Changing a nanobody at the surface of a cupin domain

A single isoleucine, set in a strand of a cupin domain-containing protein from Bacteroidota, draws side chains from both CDR1 and CDR2 of the starting nanobody around it. This cupin is the target. Every structure and outcome described here is computed, reflecting a model's assessment of the interface and no measurement of binding.

The target sequence is: MKIIDEHTFEGKGYHPFLITDRWQVAYLNYAEAESLEQIEKLDIHHQTDEVFILLQGKAALIGASVTDQNITYDVVNMQPGIVYNIRREVWHKIAMQPGSQVLIIENNDTHLNDFEFFELTESQKSQLRECVTKIVSLTEN

The starting binder is: QLQLVESGGGLVQAGGSMRLSCAASRNVETYWLGWHRQAPGKQRELVAKINVDYTKYADSVKGRFTISRDNTKNTVYLQMNSLKVEDTAVYYCAALDSWTKEFYWGQGTQVTVSS

Computed backbone of the complex, before any changes:
């Protein structure tokens, strides 16, 4: 009998695999919805930090400051071995290269009343794409 | 669009058992799946939810109700044992996409517990 549980995931998209009363862990494997060109909105969580770890491939982690009508982006080219924490109350998104995989850790209760979306205008989306492409290429290898 | 179809409701005597089923129109393996209920004159309340192997129950049903799922059939179940008159309600299947946060409801199935 194994005492240490093991988890892997080979599919596409977001797949939680370990859920406790307090926190959960999920894989996020690339799907077209996570490509830079498909980003339509930003996410915010009010009560949980969200930890991101790059496991494979390339990804850009996007933070944003939204004031009145203005958005300022803070884009990070994710690196292996670095742990990234998106603090609660920070607008964010991730853009992923085809074939990439990320690990996500957050509070269990984020799925109900803890999130909002900010719909980006066409200008804001163009600005985001420019900011990301300056930092990293997310196209297929 | 995800569709949820409940079945298995009806009339049952107090102390009896009943199993509800909810079939999803596509794969829901990574979703939060659950059952809510609404008794006459009351607000809809969570009964049970499941994702992966994690389950959570309302205090009022702990030890009597069991939520389970069969991913090969895209189906979630609610086994209800030791039924009480206060369990009488319309029971709704619910699904939450864990990533997009899109929430879906079934149309509901009536459960009536007679004394």
């Amino acid at each position: 009998m194994k005492i240490i549980d093991e988890h892997t995931f080979e599919g596409k998209g977001y797949h939680p695999f370990l859920i406790t009363d307090r926190w959960q862990v999920a894989y996020l494997n690339y799907a077209e919805a996570e490509s830079l060109e498909q980003i339509e909105k930003l996410d915010i969580h009010h009560q949980t930090d969200e930890v991101f770890i790059l496991l494979q491939g390339k990804a850009a982690l996007i933070g944003a400051s939204v004031t009145d009508q203005n958005i300022t982006y803070d884009v990070v080219n994710m690196q292996p071995g670095i742990v990234y924490n998106i603090r609660r109350e920070v607008w964010h998104k991730i853009a992923m290269q085809p074939g990439s995989q990320v690990l996500i850790i957050e509070n269990n209760d984020t799925h109900l009343n803890d999130f909002e979306f900010f719909e980006l205008t066409e200008s804001q989306k163009s600005q985001l794409r420019e900011c990301v492409t300056k930092i990293v290429s997310l196209t297929e290898n | 669009q995800l569709q949820l179809v409940e079945s298995g409701g009806g009339l049952v005597q107090a102390g009896g058992s009943m199993r509800l089923s909810c079939a999803a129109s596509r794969n829901v393996e990574t979703y939060w799946l659950g059952w809510h209920r609404q008794a006459p004159g009351k607000q809809r309340e969570l009964v049970a939810k499941i994702n992966v192997d994690y389950t959570k129950y309302a205090d009022s049903v702990k030890g009597r109700f069991t939520i389970s799922r069969d991913n090969t059939k895209n189906t979630v179940y609610l086994q209800m044992n030791s039924l009480k008159v206060e369990d009488t309600a319309v029971y709704y299947c619910a699904a939450l996409d864990s990533w997009t946060k899109e929430f879906y409801w079934g149309q509901g199935t009536q459960v009536t517990v007679s004394s």

Numbering is sequential along each chain, with no antibody scheme. The isoleucine is target I19, and binder W32, N51, V52 and Y54 surround it. In CDR3, binder W99 lies against target Y14, L28 and I104 and hydrogen bonds to E34.

The first variant is N51L+F103W. In CDR2, N51 rests on target I19, while F103 in CDR3 only grazes target L112. The variant scores above the starting design and becomes the current lead. L51 reaches target P16 as well as I19, and W103 finds no stable partner. Leucine plausibly suits this nonpolar patch, although its effect is not isolated.

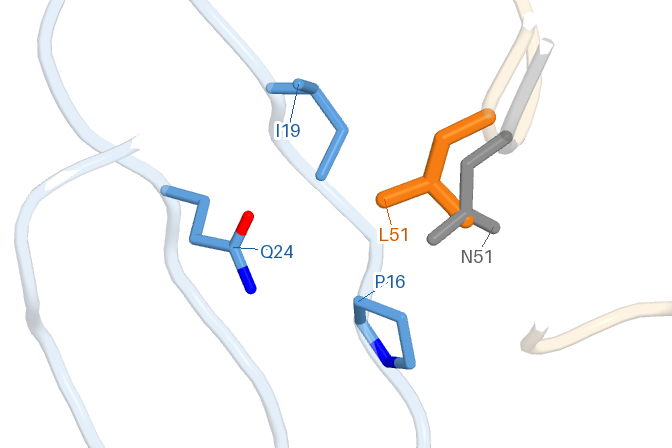
N51L is shown with the old side chain in gray, the new one in orange and target P16, I19 and Q24 in blue. Throughout, dashed lines are the polar contacts of just the one model drawn; some don't hold up in repeat predictions, and the text doesn't count them.

Y54R+L96V replaces a CDR2 tyrosine that covers target I19, T20 and D21 and hydrogen bonds to D21, along with a CDR3 leucine that brushes target L112. It scores below the current lead. R54 forms a salt bridge with target D21 but leaves T20, and V96 meets target H111. The charge pair may be a poor exchange for the ring's packing.

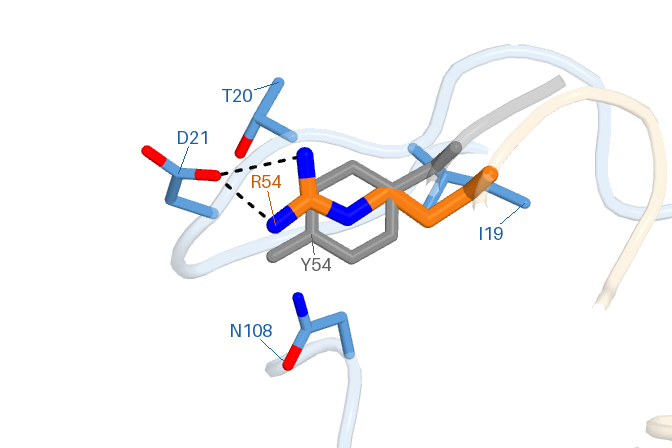
Y54R appears beside target I19, T20 and D21.

In L96A+K101Y, the same leucine is shortened and a CDR3 lysine lying on target F115 becomes aromatic. Scoring above the current lead, this variant takes its place. Y101 spans target H45, T110, H111, F115 and F117 and hydrogen bonds to T110. Target H111 now touches binder A96 and forms hydrogen bonds with binder W32 and, through its backbone, W103. The smaller alanine may let the binder settle around this helix, though either change could be responsible.

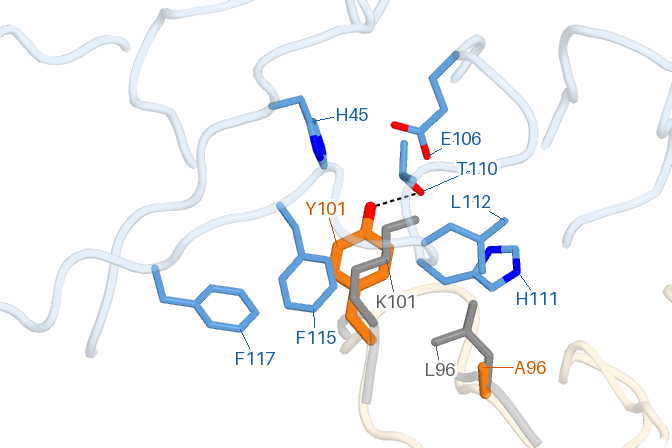
L96A and K101Y are drawn with target H45, T110, H111, F115 and F117.

S98W+Y101L alters that tyrosine and a CDR3 serine that sits against target Y14. The result is far below the current lead. No reliable arrangement of the complex emerges, so contacts cannot explain the drop.

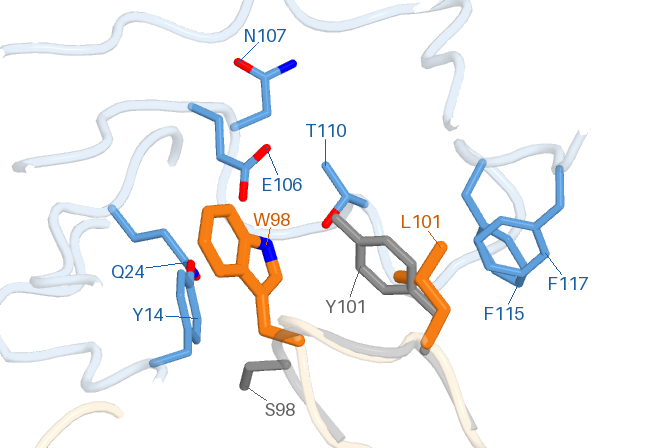
S98W and Y101L are laid onto the earlier design's pose, near target Y14, Q24, T110 and F115.

T30G+W103I removes a CDR1 side chain touching target P16 and replaces the tryptophan now lying on target H111 and L112. This pair scores below the current lead. G30 hardly reaches P16, I103 has no lasting contact, and binder A96 leaves H111. Lost packing at either site could account for the decline.

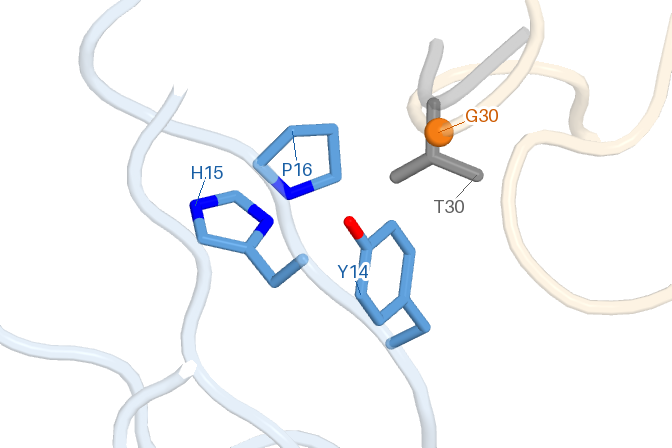
T30G is seen next to target Y14, H15 and P16.

S98F+Y101L again changes the serine on target Y14 and the tyrosine bonded to target T110. It scores far below the current lead, and the model cannot place the binder with confidence. Crowding at binder position 98 is a possible cause, but both aromatic replacements there come with Y101L, which may itself be costly.

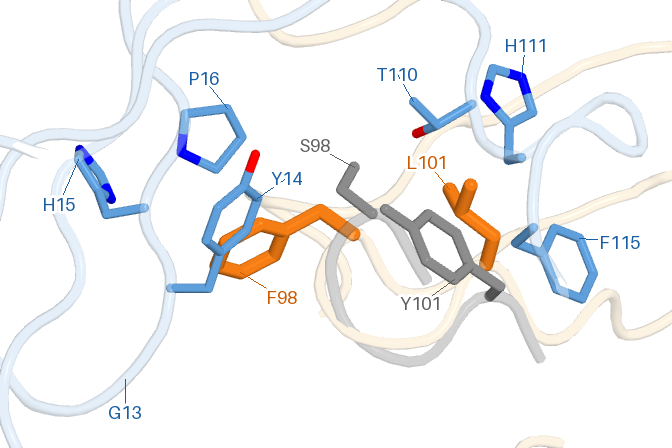
S98F and Y101L are superimposed on the earlier design's pose, with target Y14, T110, H111 and F115.

With L51N+W103Q, amides replace the leucine on target P16 and I19 and the tryptophan on target H111 and L112. The variant scores about level with the current lead, which is retained. N51 keeps only I19 and Q103 skims H111, while binder T30 gains target H15. The contacts do not clearly explain why these losses cost so little.

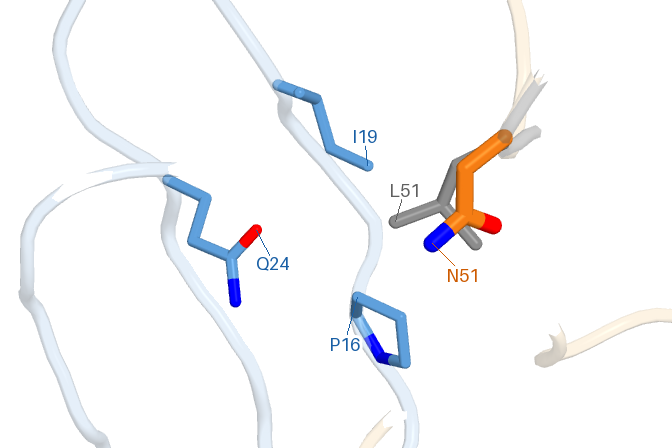
L51N is shown with target P16, I19 and Q24.

T30F+W103V enlarges the threonine on target P16 and shrinks the tryptophan bonded to the backbone of target H111. It scores below the current lead. F30 covers target H15 and P16, but V103 holds no steady contact and binder Y101 loses its bond to target T110. Since glutamine is tolerated at position 103 in this lead, the cost may come from replacing T30 or from a branched aliphatic residue at 103.

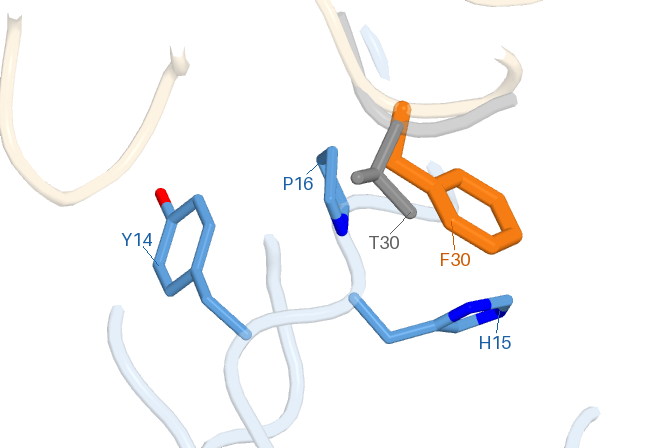
T30F appears alongside target Y14, H15 and P16.

T100Y+Y101K changes neighbors in CDR3, where T100 lightly touches target F117 and Y101 lies among target H45, T110, H111, F115 and F117. This variant scores below the current lead. Y100 meets target A33 and hydrogen bonds to E34, and K101 forms a salt bridge with target D43. Binder A96 and W103, however, lose target H111, suggesting that the new contacts draw the loop out of position.

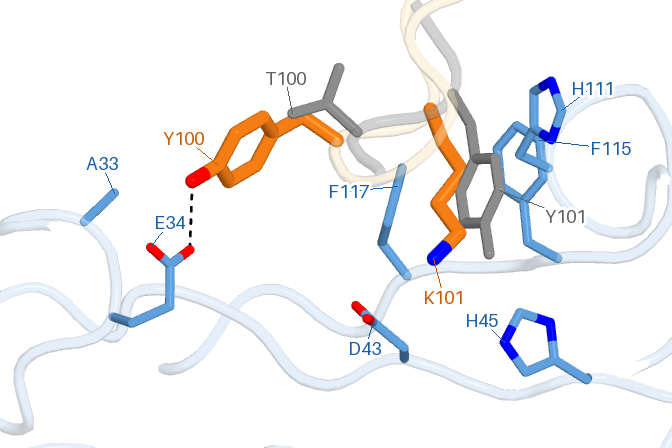
T100Y and Y101K are drawn among target A33, E34, D43, H111 and F117.

Y31L+Y101K combines the same replacement of the broadly packed Y101 with a change to a CDR1 tyrosine that has no stable target contact. It scores above the current lead and is carried forward. K101 now hydrogen bonds to target T110 and lies along H111, F115 and F117. Binder W32 trades its bond to target H111 for one to the N108 backbone, binder V52 gains target F17, and binder S98 bonds to target Q24. L31 makes no steady contact either, so any contribution is probably indirect, perhaps through the shape of CDR1.

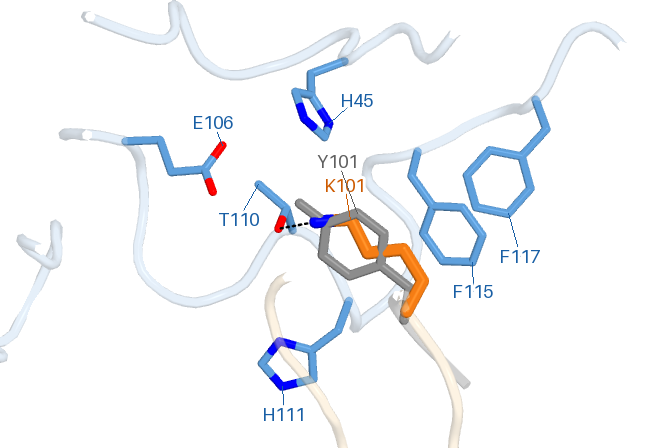
Y101K is seen with target T110, H111, F115 and F117.

Y54L+D97Y exchanges the tyrosine bonded to target D21 and a CDR3 aspartate at the fringe of target H111. The pair falls far below the current lead, with no dependable pose. Leucine cannot supply the tyrosine's hydrogen bond, but added bulk at position 97 might matter as much.

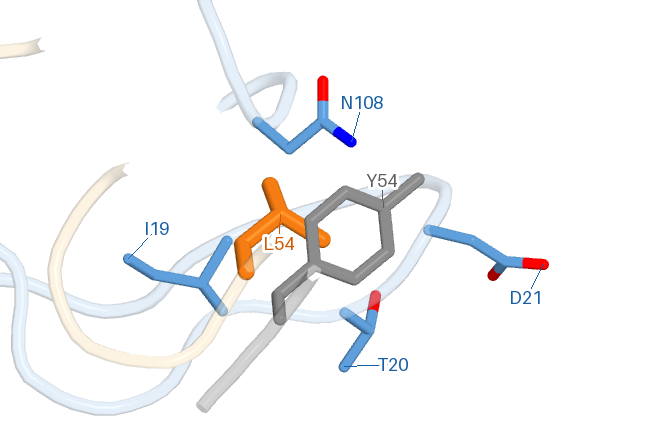
Y54L is shown beside target I19, T20 and D21.

A96L+W103E acts on two residues that both touch target H111. It scores far below the current lead. L96 still meets H111, but E103 has no settled partner, and the bonds from binder W32 to target N108 and from binder S98 to target Q24 disappear. A larger residue at 96 and a charge replacing the ring at 103 may together unsettle the neighboring contacts.

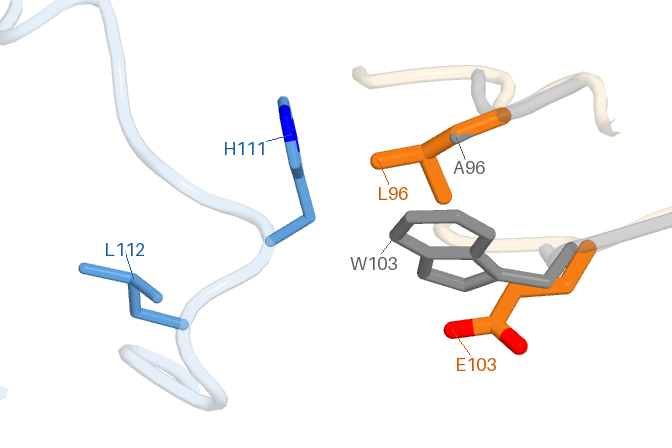
A96L and W103E appear with target H111 and L112.

In W32S+S98Q, the CDR1 tryptophan being replaced touches target I19, N108 and H111, and the serine touches target Y14 and Q24. The variant scores below the current lead. Q98 hydrogen bonds to both Q24 and H111, whereas S32 makes no lasting contact. The added bond apparently cannot make up for a ring that bridges strand and helix.

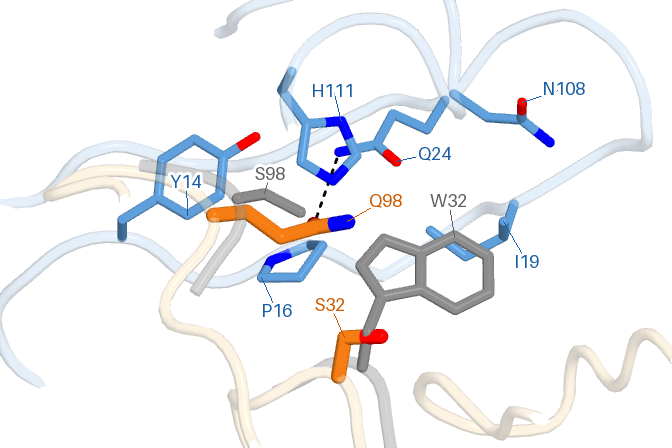
W32S and S98Q are drawn with target Y14, I19, Q24, N108 and H111.

Y54L+K101W replaces the binder's hydrogen bond partners for target D21 and T110. Its score lies far below that of the current lead, and the binder's placement is uncertain. Y54L has now accompanied large declines with different partners, which casts suspicion on it without clearing K101W.

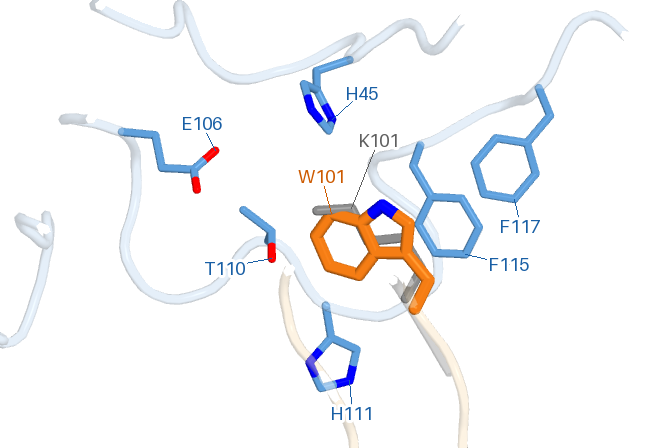
K101W is seen near target T110, H111, F115 and F117.

L51N+W103Q is next applied to the lead carrying L31 and K101, in which L51 still touches target P16 and I19, and W103 target H111 and L112. Here it scores far below the current lead. N51 retains I19, Q103 only brushes target H111 and N113, and the binder's bonds to target N108 and Q24 are lost. The earlier lead lacks those bonds, which may be why it tolerates the same changes.

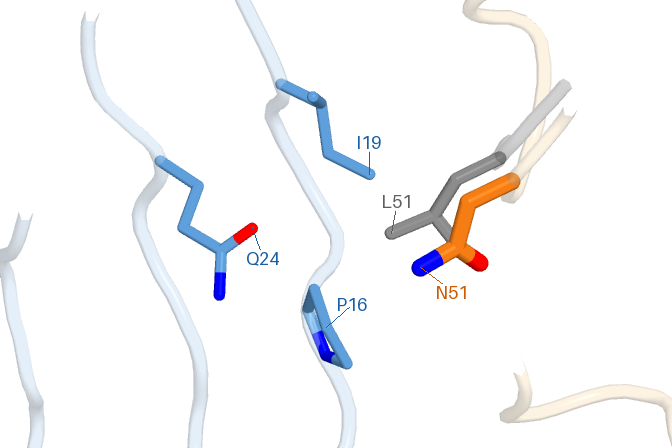
L51N appears next to target P16, I19 and Q24.

Y54D+K101F changes the tyrosine over target I19, T20 and D21 and the lysine bonded to target T110. The variant scores far below the current lead and yields no trustworthy pose. Chemistry suggests that aspartate would repel D21, while phenylalanine could not bond to T110.

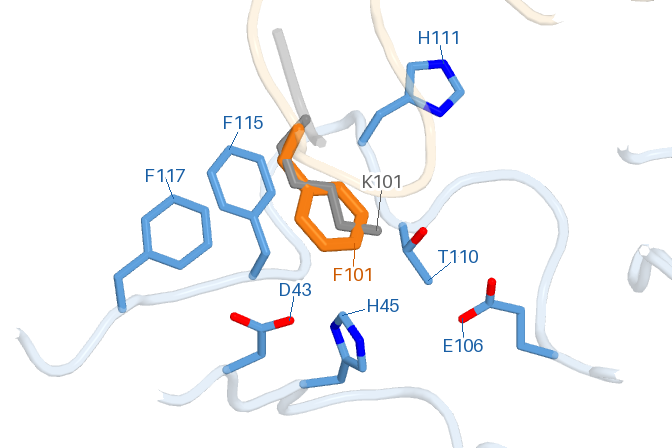
K101F is shown among target H45, T110, H111, F115 and F117.

The best design overall is therefore Y31L+N51L+L96A+F103W, with position 101 returned to its original lysine. It scores far above the start, and its interface is predicted with confidence.

Its sequence is: QLQLVESGGGLVQAGGSMRLSCAASRNVETLWLGWHRQAPGKQRELVAKILVDYTKYADSVKGRFTISRDNTKNTVYLQMNSLKVEDTAVYYCAAADSWTKEWYWGQGTQVTVSS

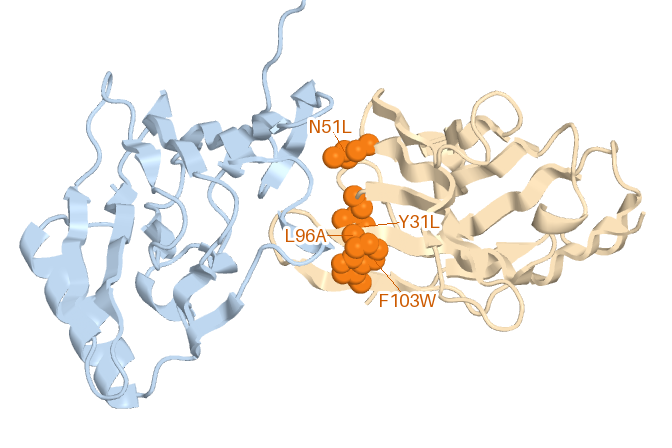
The whole final complex shows the target in pale blue, the binder in pale orange and the side chains that differ from the start as orange spheres.

The predictions favor a binder that covers both the strand around target I19 and the helix around target H111. On the strand, they favor nonpolar binder residues L51 and V52, with Y54 supplying a ring and a hydrogen bond to target D21, and T30 resting on target P16. At the helix, they favor a small residue at binder position 96, tryptophan at 103, and a side chain at 101 that can both pack and bond to target T110, as lysine and tyrosine do. Binder W32 joins the two patches, a small polar S98 reaches target Q24, and W99, which is never varied, lies on the hydrophobic strands around target Y14 and L28.

The predictions disfavor variants that replace binder T30 or Y54, shrink W32, put aromatic bulk at 98, put leucine, phenylalanine or tryptophan at 101, or put an acid at 103. Because the changes come in pairs, each preference is an inference, and a change tolerated in one lead can be costly in another.